A phenylalanine on a loop of the target, a bacterial TfoX N-terminal domain-containing protein, presented its ring to a helical minibinder of 63 residues. Tryptophans, arginines and lysines made up much of the remaining site.

Target sequence: MDLLKPKAGSSHPLQWVVEPLEEEPSFIVKAMFGCRGCYLFGRLVLVLASRGREPWTGLLLPTEKKHHASLRREHHGLATHPVLKKWLYLPESKDDFEDAAHALVESVLANDPRIGVEPKLKSLKRVER

Starting binder sequence: SEREVRERLYRIAEETAERVKRERPSAEAKERIIEALAEELKRLSSNEEIQDDAMELFFERIN

Here is the predicted structure of the unmutated complex.
Amino acid sequence: MDLLKPKAGSSHPLQWVVEPLEEEPSFIVKAMFGCRGCYLFGRLVLVLASRGREPWTGLLLPTEKKHHASLRREHHGLATHPVLKKWLYLPESKDDFEDAAHALVESVLANDPRIGVEPKLKSLKRVER
Amino acid sequence: SEREVRERLYRIAEETAERVKRERPSAEAKERIIEALAEELKRLSSNEEIQDDAMELFFERIN
Repeated sequence: MDLLKPKAGSSHPLQWVVEPLEEEPSFIVKAMFGCRGCYLFGRLVLVLASRGREPWTGLLLPTEKKHHASLRREHHGLATHPVLKKWLYLPESKDDFEDAAHALVESVLANDPRIGVEPKLKSLKRVER
Repeated sequence: SEREVRERLYRIAEETAERVKRERPSAEAKERIIEALAEELKRLSSNEEIQDDAMELFFERIN
């Protein structure tokens, strides 16, 4: 046991995935329902899920259905999320998860326009007009 | 109309998200709520785009 006690709830098991994003000035992480939502420029670009069961253990990639084919072609292992069907999902159980996750984060860093979703304005009245 | 269906499904998703935030259910109970919401949206409309948009809204509201 380290002499320093880790802070309860201070890190997500997959937080290492988004370490390259942490130096971006607009990067924000919000604690969520068993997940961590990762934002760049106010857009939700990645969700870290670690609930110990499928399909909630891995990376959720917010996107639109029109981008599924091209994103899946470029990122082998991405599948349509069976519950949030607009989004893609990379299960942590995949053998090459670390390499695949790094490739996704590189695309996020490049501001790939296919990745990320804006808050829905109709349902988010707190957004300035 | 499609607009009316979308508004109805979105309201149900928002109300369910408010319930989850208020009740703070266990992880297992949250999964059951998510599954029940998906089934309810499916029963109310055959429009998969609207169903999927409403589910995305729900997830964003609770996360």

All structures and binding effects described here were computed, and none was measured. Each mutant was built on and compared with the working design, the best sequence up to that point. Mutated positions belong to the binder, and the residues they touched belong to the target.

The first mutation, p.Leu57Tyr, replaced a helix 3 leucine that rested against the target's Lys120. It was predicted to strengthen binding greatly and was kept. Tyrosine met the same lysine, perhaps giving its long side chain a broader surface to lie on. Elsewhere, binder Glu35 gained a salt bridge to Arg53 and a hydrogen bond to Trp56.

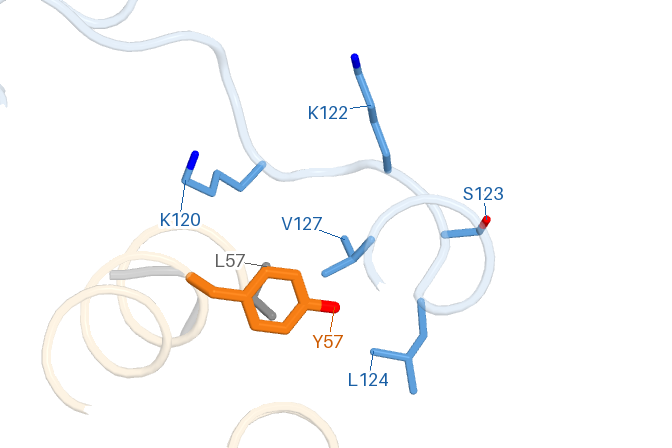
Binder p.Leu57Tyr is shown near target Lys120 and Leu124, with the old side chain gray, the new one orange and target residues blue. The close-ups each come from a single predicted structure, whose polar contacts are dashed; the text follows the consensus of the predictions, so the two can differ.

In p.Glu35Gln/p.Asn63Phe, that glutamate changed along with the terminal asparagine, which touched Met32 and hydrogen-bonded to the Phe33 backbone. The result was a predicted loss. The binder shifted, with Phe63 reaching Met32, Cys35 and Val47 and Gln35 finding no steady partner. The added hydrophobic contact probably did not repay the lost polar bonds.

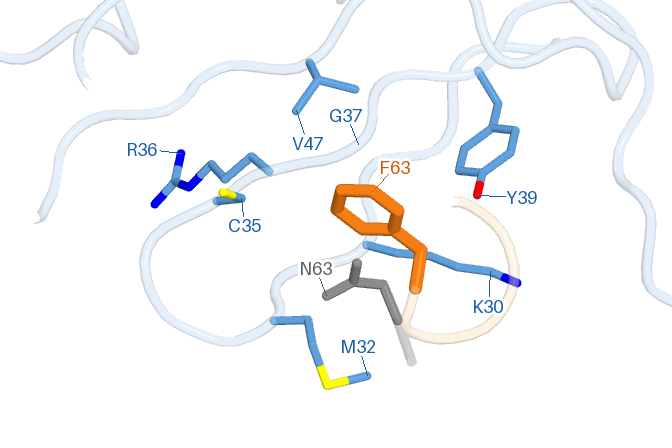
Binder p.Asn63Phe is shown with target Met32, Cys35 and Val47.

Lys30, on binder helix 2, lay against the target's Phe33 before p.Lys30Ile. This mutant was expected to be a much weaker binder. It could not be placed reliably on the target, so its contacts were unknown.

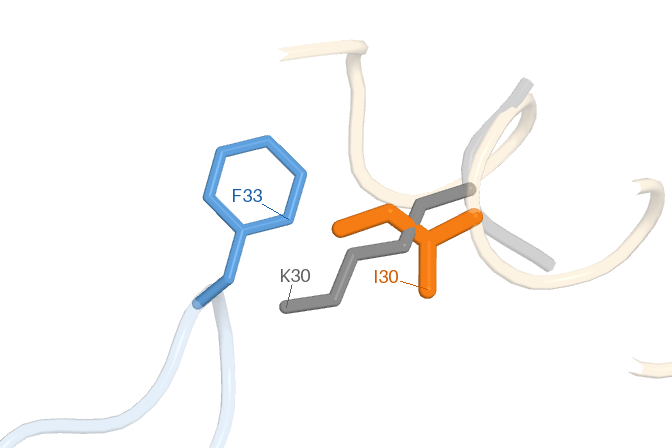
Binder p.Lys30Ile is overlaid on the earlier pose beside target Phe33.

The mutation p.Lys30Val put a smaller side chain at the same Phe33 contact. A large predicted loss followed, again without a dependable binding arrangement. Valine and isoleucine both branch next to the backbone, which may have suited this helical position poorly.

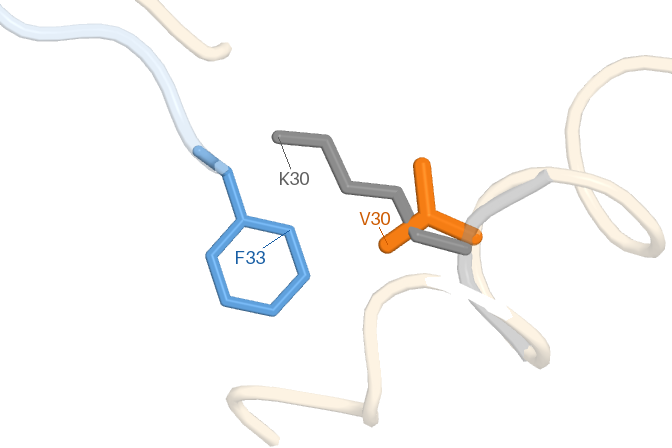
Binder p.Lys30Val is overlaid on the earlier pose beside target Phe33.

The mutant p.Lys30Leu/p.Glu60Tyr changed that lysine and a glutamate that touched Lys120 and hydrogen-bonded to its backbone. It was predicted to weaken binding. Leu30 stayed on Phe33 and Tyr60 reached Leu44, Val117 and Pro119, but binder Glu35 lost its bonds to Arg53 and Trp56. Leucine, branching farther out, may have been easier to accommodate than isoleucine or valine, though the paired mutation blurred the comparison.

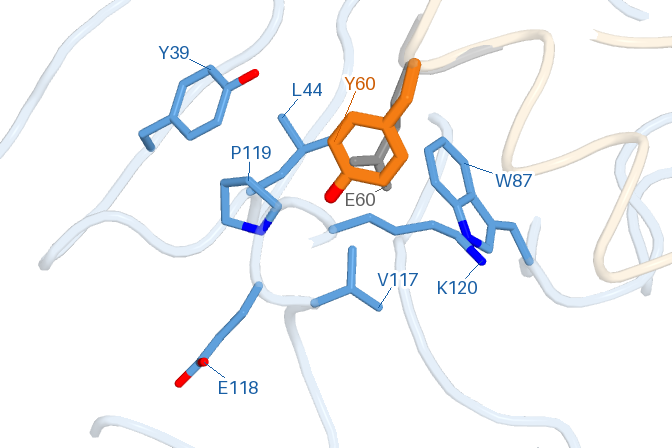
Binder p.Glu60Tyr is shown with target Leu44, Val117, Pro119 and Lys120.

Next, p.Phe59Ile removed a helix 3 ring that leaned on Leu84 and Trp87. The mutant was expected to be a weaker binder. Ile59 touched Phe33 and Leu84, while binder Glu56 lost its packing against Trp87 and binder Asn63 its hydrogen bond to Phe33. Those neighboring losses may have accounted for the cost.

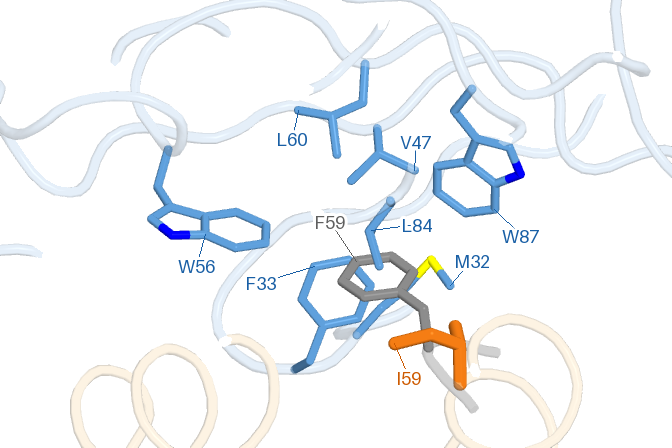
Binder p.Phe59Ile is shown with target Phe33, Leu84 and Trp87.

In p.Glu31Leu/p.Met55Leu, the outgoing glutamate had touched Trp56 and formed salt bridges with Arg51 and Arg53, and the methionine had touched Leu84. The pair brought a predicted gain and entered the working design. Leu31 nestled against Phe33, Arg51 and Trp56, while Leu55 only grazed Val83 and Leu84. Binder Glu28 picked up a salt bridge to Arg53. Plausibly, leucine suited the two aromatic rings while Glu28 took over the charge pairing, but neither mutation was tested alone.

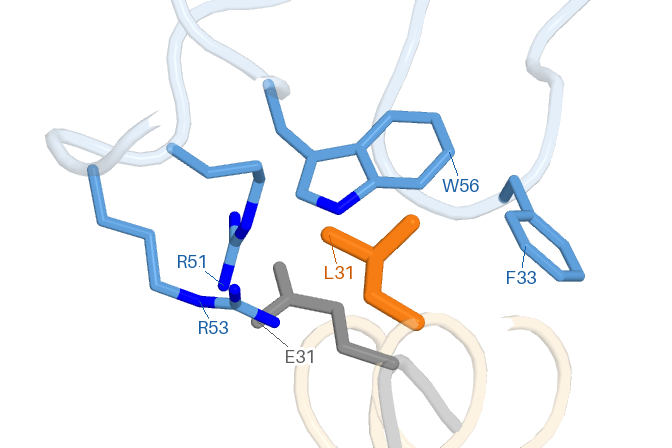
Binder p.Glu31Leu is shown with target Phe33, Arg51, Arg53 and Trp56.

The mutant p.Leu31Phe/p.Asp52Pro enlarged the new Leu31 and replaced an aspartate that paired with Lys65 and touched Lys85. Binding was predicted to weaken sharply. Phe31 kept the leucine's partners and added Cys35, whereas Pro52 touched only Lys86. The lost salt bridge, proline's constraint on helix 3 or crowding by the ring could each have contributed.

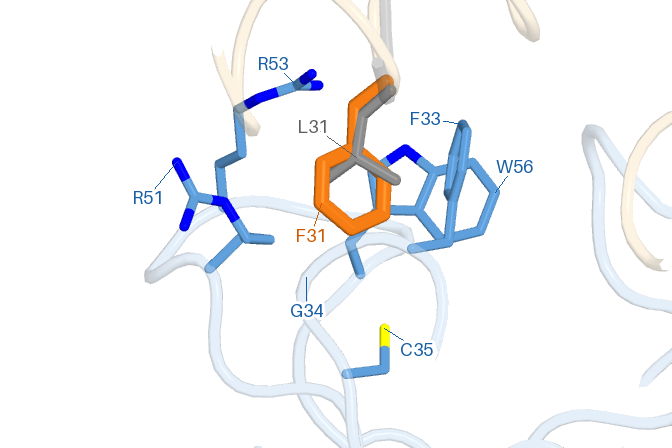
Binder p.Leu31Phe is shown with target Phe33, Cys35, Arg51 and Trp56.

Two acids changed in p.Glu35Val/p.Asp53Gln: Glu35, bonded to Arg53 and Trp56, and Asp53, paired with Lys86. The predicted loss was large, and no trustworthy placement emerged. Removing two negative charges probably spoiled the match to this positively charged site.

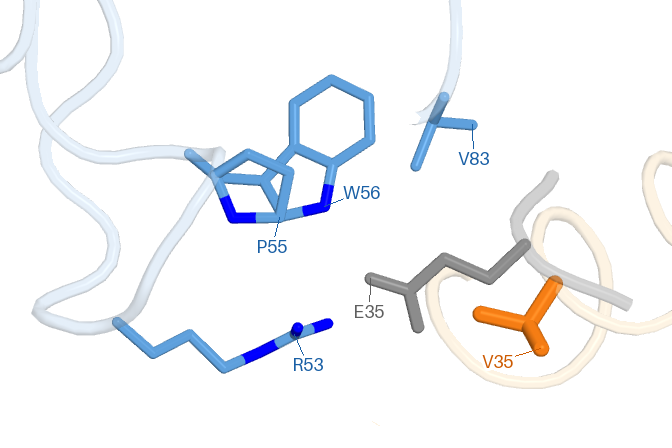
Binder p.Glu35Val is overlaid on the earlier pose near target Arg53 and Trp56.

The mutant p.Phe58Trp/p.Ile62Ala altered a phenylalanine with no lasting target contact and an isoleucine that touched Phe33. It was expected to be a weaker binder. Both new residues met Phe33, and binder Glu60 gained a hydrogen bond to Tyr39, so the contacts did not explain the loss.

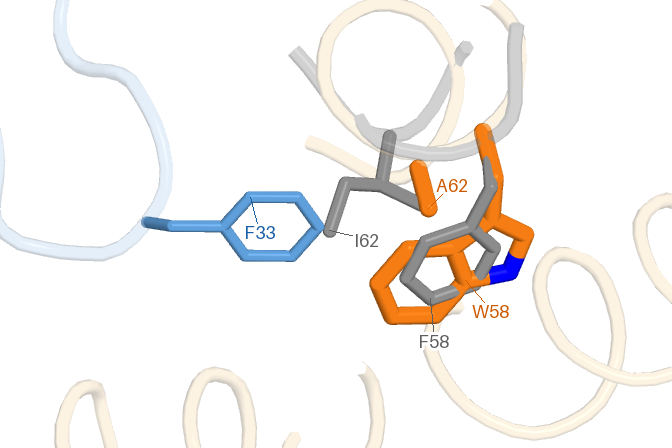
Binder p.Phe58Trp/p.Ile62Ala is shown with target Phe33.

On helix 1, p.Glu7Val replaced a residue without a steady target partner. Predicted binding was essentially unchanged, and the mutation was not kept. Valine found no partner either, consistent with a position outside the interface.

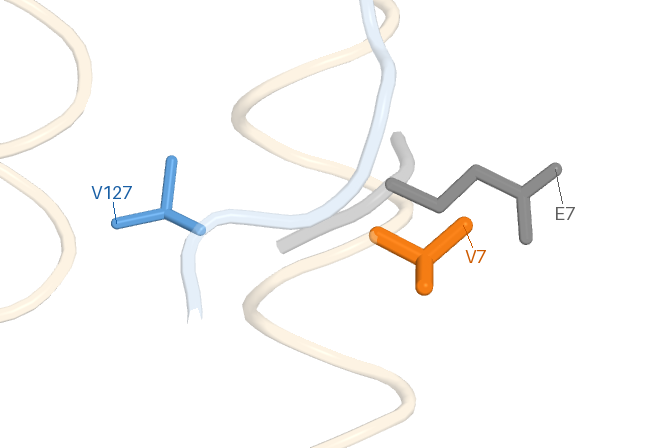
Binder p.Glu7Val is shown with target Val127.

The mutation p.Ile34Val shortened a helix 2 side chain lying among Phe33, Trp56 and Leu84. The mutant was expected to bind about as well, and isoleucine stayed. Val34 retained only Trp56, but binder Phe59 now reached that tryptophan too, perhaps compensating.

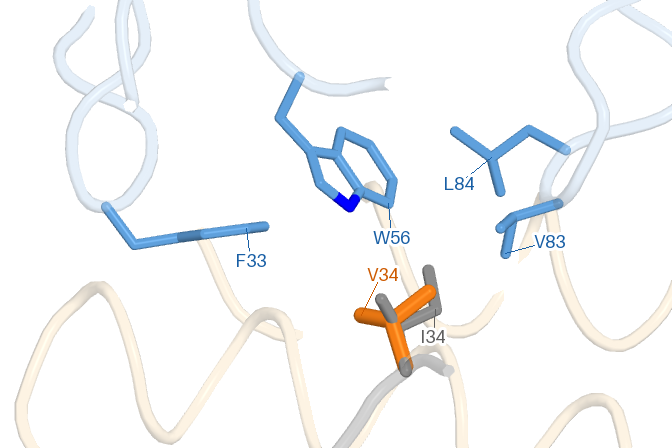
Binder p.Ile34Val is shown with target Phe33, Trp56 and Leu84.

With p.Tyr10Phe, a helix 1 residue that made no consistent target contact lost its hydroxyl. There was no appreciable predicted change, and tyrosine was retained. Phe10 also stayed free of the target, suggesting that the hydroxyl mattered little.

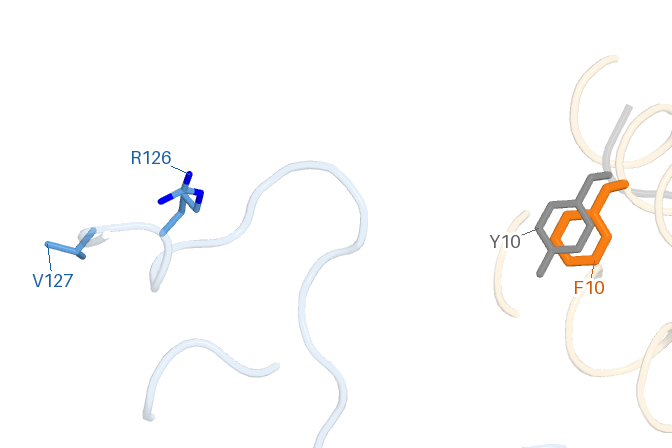
Binder p.Tyr10Phe is shown with target Arg126 and Val127.

The same tyrosine gave way to a charged residue in p.Tyr10Arg. This was predicted to weaken binding greatly. Arg10 had no steady target contact, and binder Glu48 even gained a salt bridge to Lys65, leaving the loss unexplained by contacts. The ring may have supported the binder's fold, or added positive charge may have been unwelcome near a basic site.

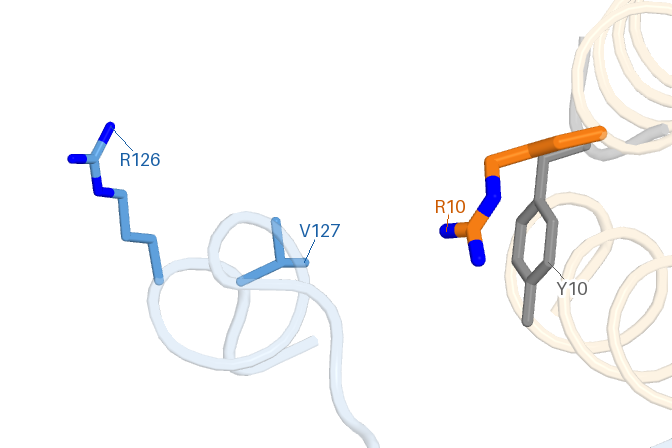
Binder p.Tyr10Arg is shown with target Arg126 and Val127.

The mutation p.Phe59Val replaced a ring that by now touched Met32, Phe33, Val47, Leu84 and Trp87. It was predicted to strengthen binding and joined the working design. Val59 touched just Phe33 and Leu84, as the unfavorable isoleucine had, so those contacts could not explain the difference. Valine's smaller size may have mattered, as may the leucines since installed at binder positions 31 and 55.

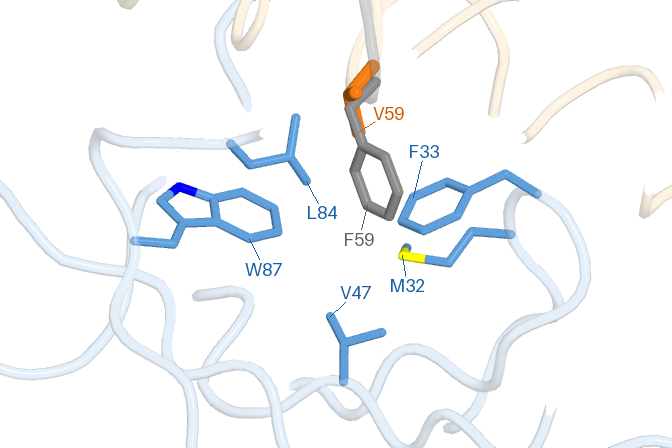
Binder p.Phe59Val is shown with target Met32, Phe33, Val47, Leu84 and Trp87.

In p.Leu31Glu/p.Glu60Gln, the leucine against Phe33, Arg51 and Trp56 reverted, and a glutamate that brushed Val117 and Lys120 became neutral. A predicted loss resulted. Glu31 regained both arginine salt bridges but left Phe33, and binder Glu28 lost its own bridges to those arginines. Gln60 touched Met32, Leu44 and Lys120. Glu31 may simply have displaced Glu28 at the price of hydrophobic contact, although Gln60 could have shared responsibility.

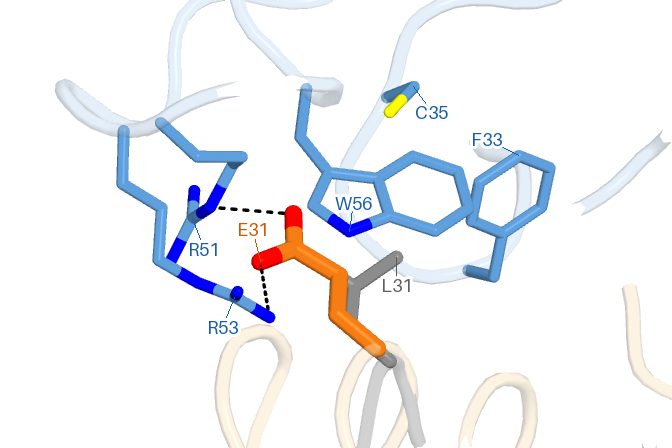
Binder p.Leu31Glu is shown with target Phe33, Arg51, Arg53 and Trp56.

At the binder's end, p.Asn63Trp replaced an asparagine resting on Met32. The mutant was expected to be a weaker binder. Tryptophan reached Met32, Phe33, Leu44 and Trp87 and hydrogen-bonded to Tyr39, so its contacts gave no reason for the loss. As with phenylalanine earlier, a bulky terminal ring may have been costly to accommodate.

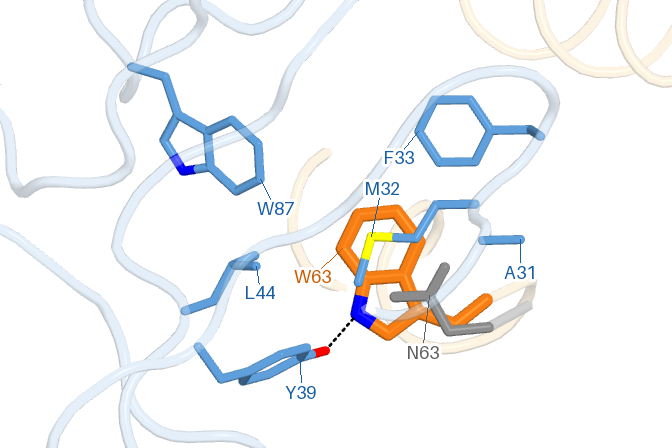
Binder p.Asn63Trp is shown with target Met32, Phe33, Tyr39, Leu44 and Trp87.

The best design overall carried p.Glu31Leu/p.Met55Leu/p.Leu57Tyr/p.Phe59Val. It had a confidently modelled interface and was expected to be a much stronger binder than the start.

Final binder sequence: SEREVRERLYRIAEETAERVKRERPSAEAKLRIIEALAEELKRLSSNEEIQDDALEYFVERIN

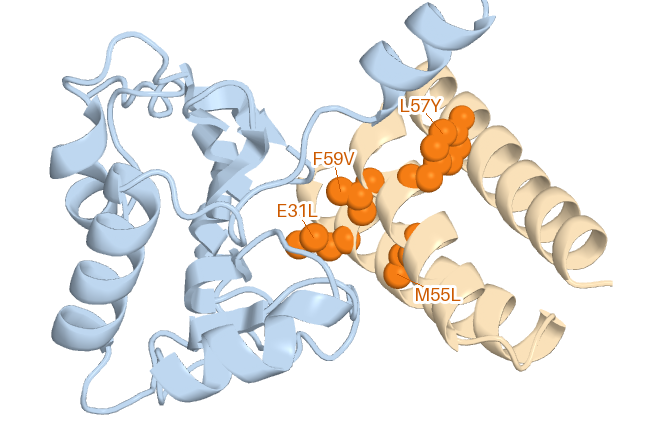
The final complex is shown with the target pale blue, the binder pale orange and side chains that differ from the start as orange spheres.

The predictions favored a binder that surrounded the target's Phe33, Trp56 and Leu84 with aliphatic side chains: Leu31, Ile34, Leu55 and Val59, with Lys30 alongside Phe33. They also favored tyrosine at binder position 57, although its Lys120 contact was not a steady feature of the final interface. Around this center, the favored designs placed acids against the target's positive charges: Glu28 with Arg51 and Arg53, Glu35 with Arg53, Asp52 with Lys65, and Asp53 and Glu56 with Lys86. Binder Glu35 and Glu56 also hydrogen-bonded to target Trp56 and Trp87, respectively.

On the binder, the predictions argued against isoleucine or valine at position 30, arginine in place of the ring at 10 and large aromatics at 63. Removing the acids at 35, 52 or 53 also looked unfavorable, though only paired mutations tested this. More contacts were no guarantee of stronger predicted binding.